A phenylalanine, lying among aliphatic side chains on a helix, marked this site on the target, tail chaperonin. Charged residues flanked that greasy patch. The binder was an antibody Fv. Every structure and binding effect here, however believable, was computed rather than measured.

Target sequence: MSGLFKQFKTNSTKEAEGVEIEFPEAQNDDGSVPTFVISRMGKSNKAYSKALDAATRPYRRQVELGTLKNDVAESLFMGVFVDTVLRGWKNVQGEDGKEIAYSKDAAISLLSELPDVYERLQEEAKLASNFRDNALEAEAKN

Starting design: VH: QVQLVQSGAEVKKPGASVKVSCKASGYNFTNDEMHWVRQAPGQGLEWMGYIFTRSGRTKYNEKFKGKATMTSDTSASTAYMELSSLRSDDTAVYYCARTSIFIGFSLYYWGQGTTVTVSS VL: DIVMTQSPSTLSASVGDRVTITCKASQSIDDDLAWYQQKPGKAPKLLISDDPYFQSGVPSRFSGSGSGTEFTLTISSLQPDDFATYFCQQDYSSLRTFGQGTKLEIK

Co-folded model of the target and the binder:
């Protein structure tokens, strides 16, 4: 397989199928690691762009003026993120230690309750290097 | 109505530090990426990095790690960038600029710029 | 690092002209490019973006096109207010980079 096909074909597949983002710092008591599957969040994700436009259309004036309230904006974005970026998870447990089955409603609830997890997933979804086959090193993070 | 107002011009000697502020008004600050961009005299724009204002998480352009420190104070709706160990080639205009979760990834709102002059 | 190279560095044109500024990326950046206008002594202003909400404040004579590695900014009928420096910027990678700028001078 040529270098062009290795580089571009595999990158396109990762962007469409998603990548796993692990949270080893939040390892469960049973040793499992919470893991989220995300697609790229960017202009090239047309589902993301289309959903964002649709979700915010009723608020267009407030968006243009920069006056849309934070809680409304966060709710709209979380819905779009869960619909078009988040693909699934594994080893995600509730406060009772029981696994939470992936669903869009469960995702909205979890990310609303754990905003640092949501923010981390947004950052990871923006990084093009997460979606390349031959990305050797992630950028240093403090 | 959305405004980013930066602190005033600074004149510093080599080796000093400077802390530039960027106060946001007319929108919610807490779910914003605040970016910093520098422009040396007669030169183009250089992206320095951003801070996620809610969590304080940062991403730095490697060129500015160790030189720049970005922080935020959500109660004051203000982001800060501190430059340490100033040299004459740190002389530039420093802009804060913001992405909006409503608009996407581009820098829609810019501060007026803060001129930092480093001279002996 | 993704290097953004603009051409020309300086462009002289008359009012009413159609002008085109080119920005080339050192690798594919899909559609993740924005254009900024900067007038002397002022902050840059977002001019063109593929963001879904980009729709306000910018005259219709400005248009952007391209994808992958080559992008253009077109001004269909140059006005006196368009005298400025124009920058492209990619946000495909976490390390955002700007082109070096194109100064548009009115003849």
């Amino acid at each position: 397989m040529s270098g062009l096909f290795k580089q571009f074909k595999t990158n396109s597949t990762k962007e469409a199928e998603g990548v796993e983002i692990e949270f080893p710092e939040a390892q469960n008591d049973d040793g499992s690691v919470p893991t989220f599957v995300i697609s790229r969040m960017g202009k090239s994700n047309k589902a993301y762009s289309k959903a964002l436009d649709a979700a915010t259309r009723p608020y267009r004036r407030q968006v243009e003026l920069g006056t849309l309230k934070n809680d409304v904006a966060e709710s709209l974005f979380m819905g779009v993120f869960v619909d078009t970026v988040l693909r699934g998870w594994k080893n995600v447990q509730g406060e009772d230690g029981k696994e939470i089955a992936y669903s869009k409603d469960a995702a909205i609830s979890l990310l609303s309750e754990l905003p640092d997890v949501y923010e981390r997933l947004q950052e990871e979804a923006k990084l093009a290097s997460n979606f390349r086959d031959n990305a050797l090193e992630a950028e240093a993070k403090n | 109505q959305v405004q980013l107002v930066q602190s005033g011009a600074e004149v510093k000697k080599p080796g000093a530090s400077v802390k530039v502020s960027c106060k946001a008004s007319g929108y919610n600050f807490t779910n914003d990426e605040m970016h910093w961009v520098r422009q040396a005299p007669g030169q183009g724009l250089e992206w320095m990095g951003y801070i996620f204002t809610r969590s304080g998480r940062t991403k730095y352009n490697e060129k500015f790690k160790g030189k720049a420190t970005m922080t935020s104070d959500t109660s004051a709706s203000t982001a800060y960038m501190e430059l340490s160990s100033l040299r004459s080639d740190d002389t530039a205009v420093y802009y804060c600029a913001r992405t909006s979760i409503f608009i996407g990834f581009s820098l829609y709102y810019w501060g007026q710029g803060t001129t930092v002059t480093v001279s002996s | 690092d993704i290097v953004m190279t603009q051409s020309p560095s300086t462009l002289s044109a008359s009012v009413g002209d159609r002008v085109t500024i080119t920005c080339k990326a050192s690798q594919s950046i899909d559609d993740d490019l924005a254009w900024y206008q900067q007038k002397p002594g002022k902050a840059p202003k977002l001019l063109i973006s593929d963001d879904p909400y980009f729709q306000s404040g910018v005259p219709s004579r400005f248009s952007g096109s391209g994808s992958g590695t080559e992008f253009t900014l077109t001004i269909s009928s140059l006005q006196p207010d368009d005298f400025a420096t124009y920058f492209c910027q990619q946000d495909y990678s976490s390390l955002r980079t700007f082109g070096q700028g194109t100064k548009l001078e009115i003849k």

Numbering ran sequentially along each chain, following no antibody scheme. Binder residues are labelled heavy or light; all others, including that phenylalanine, Phe77, belong to the target. Each mutant was built from and compared with the working design, the best so far.

## Mutant 1

Heavy R54N and light D32Q replaced residues that formed salt bridges, the first with Asp116 and Glu119, the second with Arg40. Light Y92Q replaced a tyrosine whose backbone bonded to Arg40. Computed binding went down. The complex could not be modelled reliably, though losing charge pairs was a plausible cause.

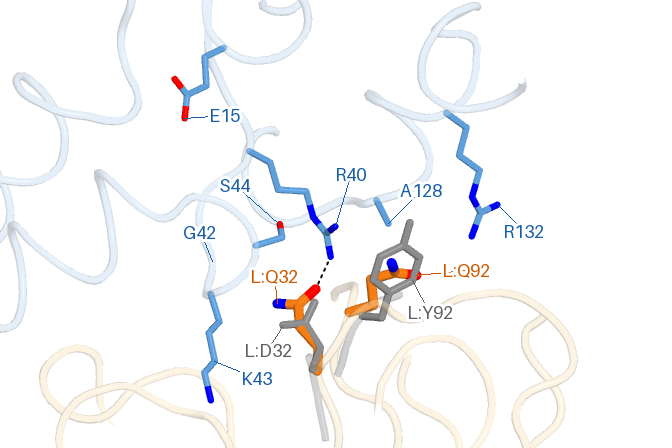
Light Y92Q and D32Q near Arg40, Lys43 and Ala128, with old side chains gray, new ones orange and target residues blue. Throughout, dashed lines are the polar contacts of just the one model drawn; the text counts only contacts that most of the models share.

## Mutant 2

Heavy I101D and F105Y came with light Y92W. The isoleucine had touched Phe77, the phenylalanine Met41, Tyr48 and their neighbours, and the tyrosine Arg40. The predicted effect was negative. No dependable structure emerged; a charge beside Phe77 may have been costly.

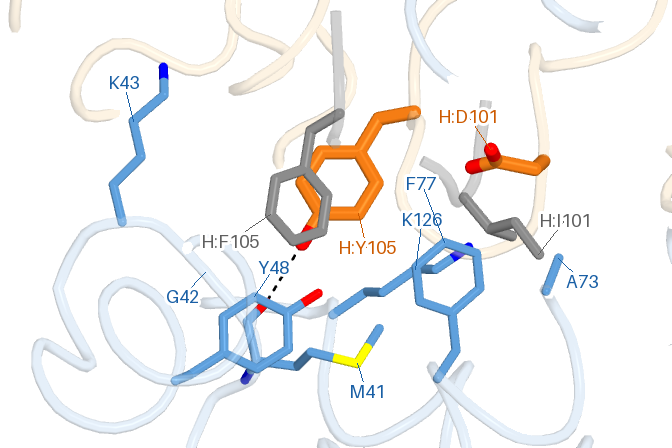
Heavy F105Y and I101D with Met41, Tyr48, Phe77 and Lys126.

## Mutant 3

Heavy S100N changed a serine with no regular partner, and light Q55D a glutamine bonded to Arg60. Computed binding went up, and this became the working design. The binder shifted: heavy Asn100 hydrogen-bonded to the Val63 backbone, heavy Phe102 reached Phe77, and light Asp55 held no lasting contact. The longer amide may have favored this seating.

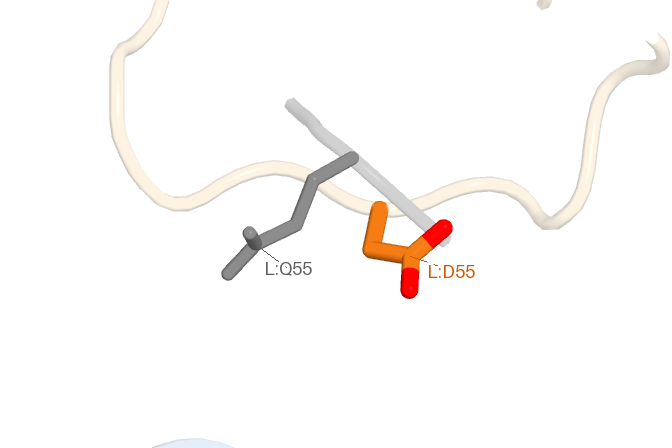
Light Q55D, with the old binder overlaid on the new placement and no target residue near enough to draw.

## Mutant 4

Heavy T30I replaced a threonine hydrogen-bonded to Asn70, and light P52D a proline now without a partner. Predicted binding was essentially unchanged, so neither was kept. Heavy Ile30 grazed Asn70 and Glu74. Light Asp52 met Lys43 as light Asp50 lost its salt bridge there, perhaps an even trade.

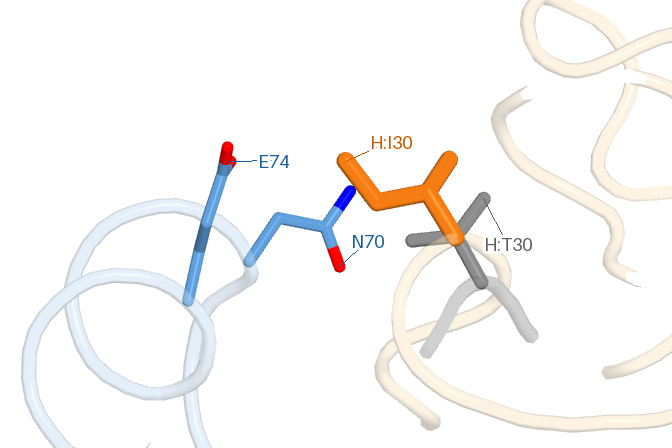
Heavy T30I beside Asn70 and Glu74.

## Mutant 5

Heavy T30I, facing Asn70, returned with light S93D and L95P. The serine had brushed Leu127; the leucine had no stable contact. The predicted effect was positive, and all three were carried forward. Heavy Ile30 rested against Asn70, while light Pro95 stayed clear. Light Asp93 hydrogen-bonded to the backbone and side chain of Ser129, suitable donors for a carboxylate and a likely source of the gain.

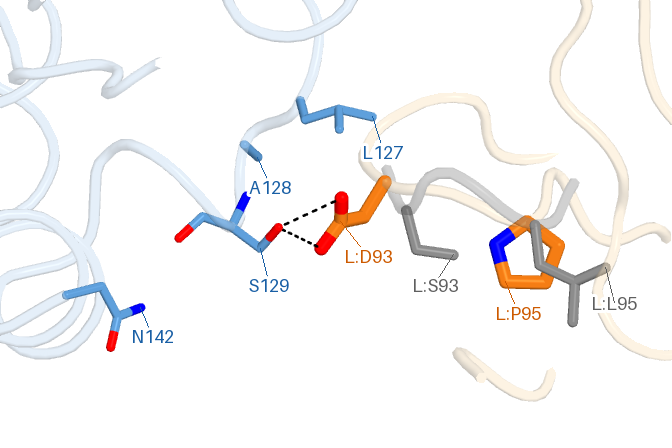
Light S93D and L95P near Leu127, Ala128 and Ser129.

## Mutant 6

Heavy I101L and F102I joined light Y92L. Both heavy residues had touched Phe77, the ring also reaching Thr56, Val63, Leu68 and Ala73; the tyrosine lay against Ala128. Computed binding went down sharply. Heavy Leu101 kept Phe77, but heavy Ile102 retained only Thr56 and Ala73, probably underfilling the patch. Light Leu92 traded a backbone bond with Ala128 for one with Arg40.

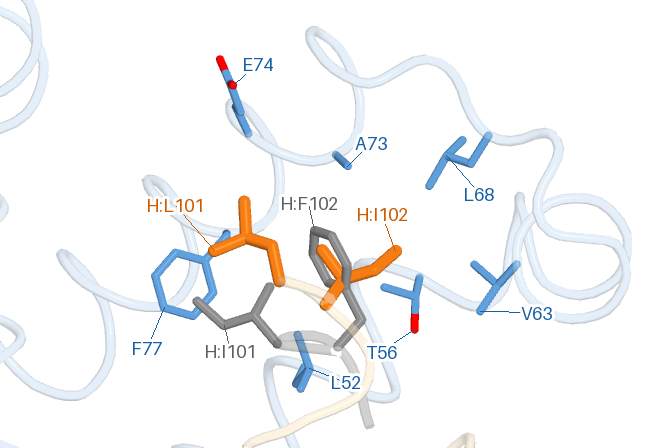
Heavy F102I and I101L among Thr56, Val63, Ala73 and Phe77.

## Mutant 7

The changes were heavy N28T, T99P and I103L. The asparagine had bonded to the Gly66 and Leu68 backbones, the threonine had no partner, and the isoleucine skimmed Val63. Up went computed binding, giving a new working design. Heavy Thr28 lost those bonds, but heavy Leu103 settled against Val63, and heavy Arg54 engaged Pro115 and Asp116. Leucine's shape or a proline-stiffened loop could have helped.

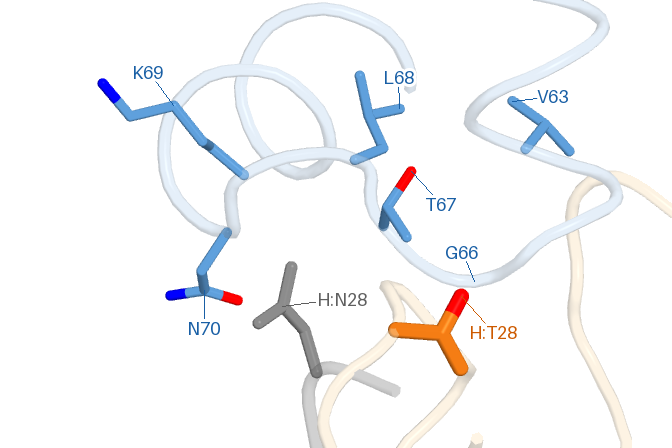
Heavy N28T near Gly66, Leu68 and Asn70.

## Mutant 8

Heavy N100S and L103I restored starting residues beside Val63, and light D55Q removed an acid near Glu64. The predicted effect was strongly negative. None of the three held a contact, and heavy Phe102 left Phe77. Support at Val63 may therefore have helped position the whole loop.

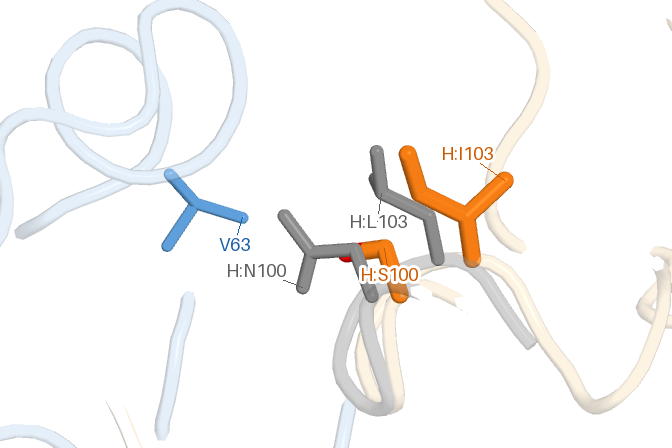
Heavy L103I and N100S beside Val63.

## Mutant 9

Heavy F29S removed a ring lightly touching Asn70 and Glu74, and heavy R54N an arginine engaging Pro115, Asp116 and Glu119. Computed binding went down. Heavy Ser29 grazed Asn70, while heavy Asn54 found no partner, presumably lacking the reach and charge to pair with the acids.

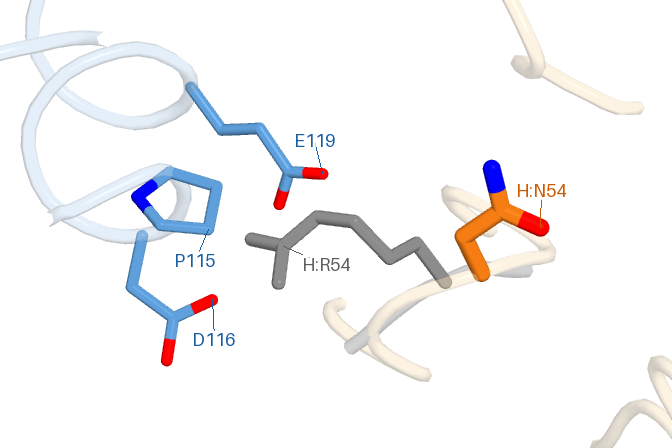
Heavy R54N with Pro115, Asp116 and Glu119.

## Mutant 10

Heavy Y27S changed a marginal contact with Gly66 and Asn70. Heavy F102D replaced the ring nestled among Leu52, Thr56, Val63, Ala73, Leu76 and Phe77. A large negative effect was predicted. Heavy Ser27 only brushed Gly66, and heavy Asp102 Phe77. A small carboxylate, costly to strip of water, probably could not occupy this hydrophobic hollow.

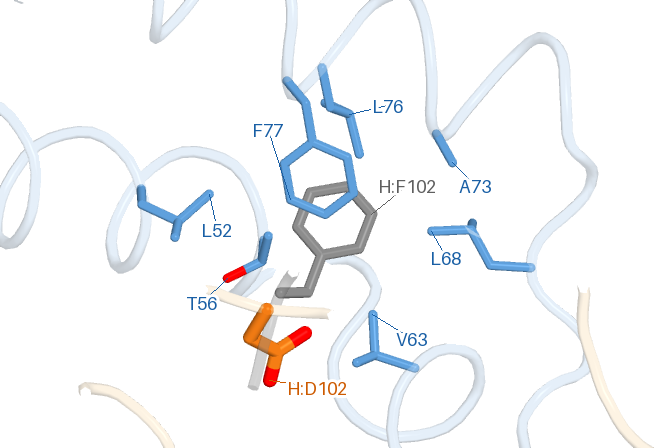
Heavy F102D among Leu52, Val63, Leu76 and Phe77.

## Mutant 11

Heavy N31Y, R54V and F105H changed, respectively, an unengaged residue, the partner of Asp116 and Glu119, and a ring against Met41, Gly42 and Lys126. Computed binding went far down. Heavy His105 kept Lys126 and bonded to the Met41 backbone, but heavy Tyr31 and Val54 sat idle, and heavy Arg57 lost its bridge to Glu119. Broken charge pairing likely contributed.

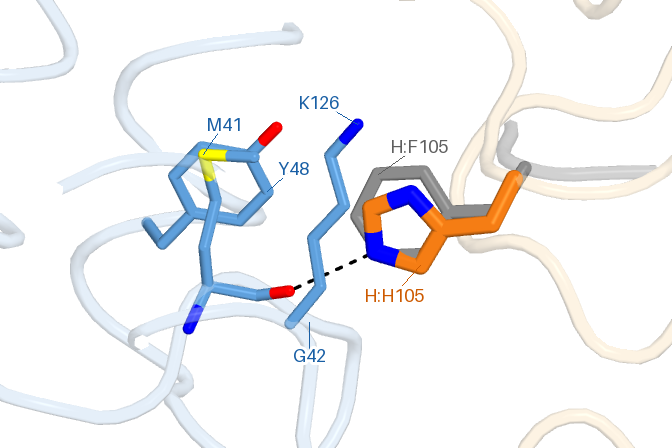
Heavy F105H with Met41, Gly42, Tyr48 and Lys126.

## Mutant 12

Heavy N31W, at an unengaged position, accompanied heavy S55Y and R57Y. The serine had hydrogen-bonded to Glu119, and the arginine bridged Glu119 and Glu123. The effect on predicted binding was negative. Heavy Trp31 skimmed Asn70 and Ala73. The tyrosines lay against the acidic helix, suggesting that bulk was a poor substitute for polar pairing.

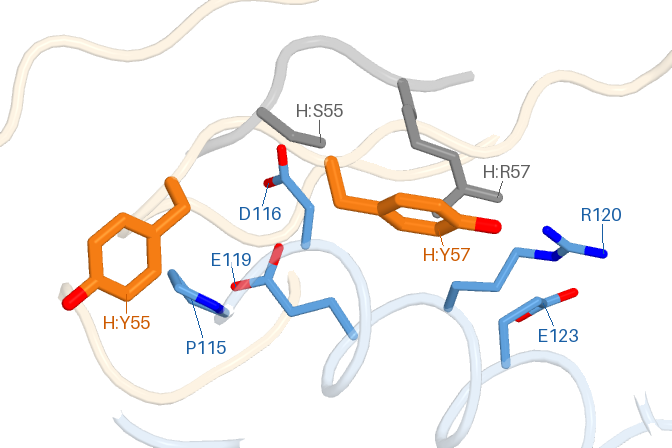
Heavy R57Y and S55Y near Pro115, Glu119 and Glu123.

## Mutant 13

Heavy N31D and D32I altered residues without regular contacts, and light D55S removed the acid near Glu64. Computed binding held about level, and the working design stood. No new side chain engaged the target, and the charge of light Asp55 appeared dispensable.

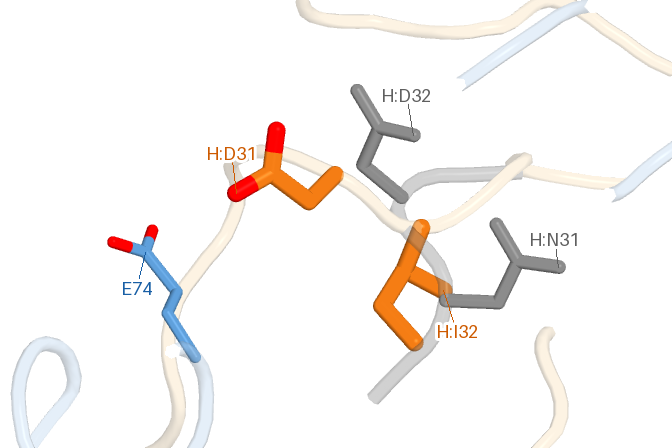
Heavy N31D and D32I near Glu74, with the old binder overlaid on the new placement.

## Mutant 14

Heavy S55N replaced the serine bonded to Glu119, while light D55R reversed the charge near Glu64. The predicted effect was negative. Heavy Asn55 bonded to both Asp116 and Glu119, but light Arg55 approached Arg60. That repulsion may have outweighed the added bonding.

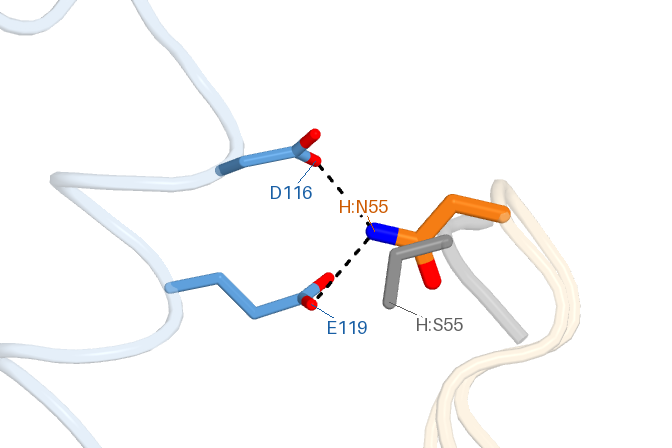
Heavy S55N with Asp116 and Glu119.

## Mutant 15

Heavy I101L changed a neighbour of Phe77, and light S94L a serine just reaching Leu127. Computed binding went up, and both were kept. Heavy Leu101 still met Phe77, light Leu94 leaned on Leu127, and heavy Lys59 gained a salt bridge with Glu123. Extra hydrophobic burial plausibly helped. The result also suggested that heavy I101L had not driven the loss in mutant 6.

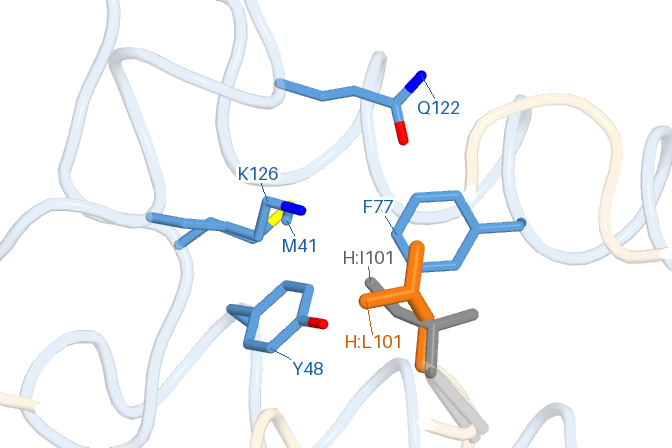
Heavy I101L near Met41, Tyr48 and Phe77.

## Mutant 16

Heavy R54L and S55D replaced two partners of Glu119, the arginine also holding Pro115 and Asp116. Computed binding went steeply down. No trustworthy placement was found, but removing a positive charge and adding a negative one probably set the loop against the target's acids.

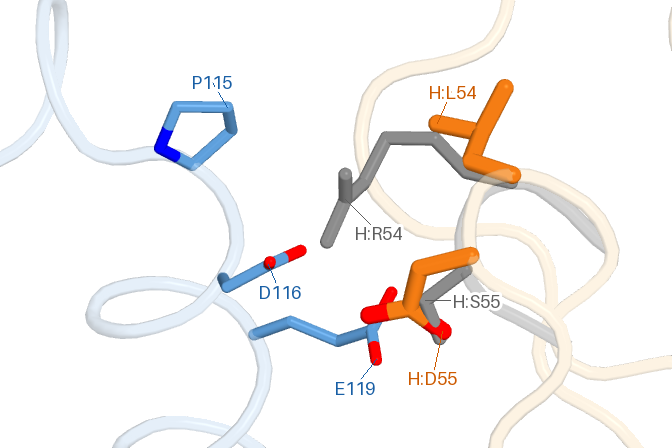
Heavy R54L and S55D, overlaid on the earlier design's placement, near Pro115, Asp116 and Glu119.

## The resulting design

Mutant 15 was the best overall, with predicted binding far above the start. It carried heavy N28T, T30I, T99P, S100N, I101L and I103L, and light Q55D, S93D, S94L and L95P.

Final design: VH: QVQLVQSGAEVKKPGASVKVSCKASGYTFINDEMHWVRQAPGQGLEWMGYIFTRSGRTKYNEKFKGKATMTSDTSASTAYMELSSLRSDDTAVYYCARPNLFLGFSLYYWGQGTTVTVSS VL: DIVMTQSPSTLSASVGDRVTITCKASQSIDDDLAWYQQKPGKAPKLLISDDPYFDSGVPSRFSGSGSGTEFTLTISSLQPDDFATYFCQQDYDLPRTFGQGTKLEIK

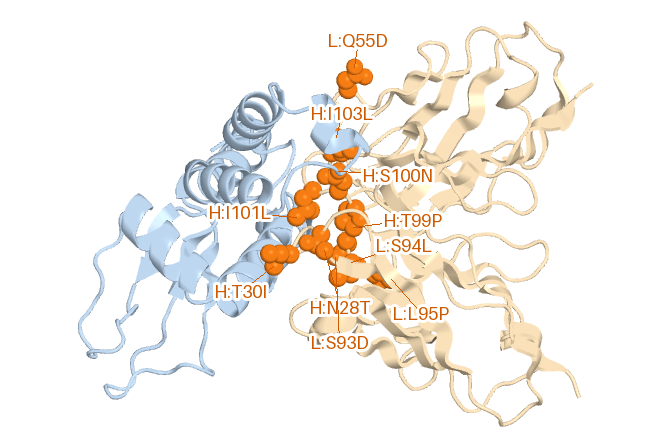
The whole final complex, with the target pale blue, the binder pale orange and side chains differing from the start as orange spheres.

Because changes always came in groups, individual roles remained inferences. The predictions favored a hydrophobic heavy CDR3, with the ring of heavy Phe102 in the hollow beside Phe77, flanked by heavy Leu101 and Leu103. Heavy Asn100 supplied an amide for the Val63 backbone, and heavy Phe105 a ring against Met41.

Opposite Asp116, Glu119 and Glu123, they favored long positive side chains, heavy Arg54 and Arg57, with small, polar heavy Ser55 between. The preferred light chain kept acids facing Arg40 and Lys43, and offered a hydrogen-bond acceptor, light Asp93, to Ser129 and a hydrophobe, light Leu94, to Leu127.

The predictions disfavored shrinking heavy Phe102, putting acids beside Phe77, replacing either heavy arginine facing the acidic helix, and bringing a positive charge near Arg60.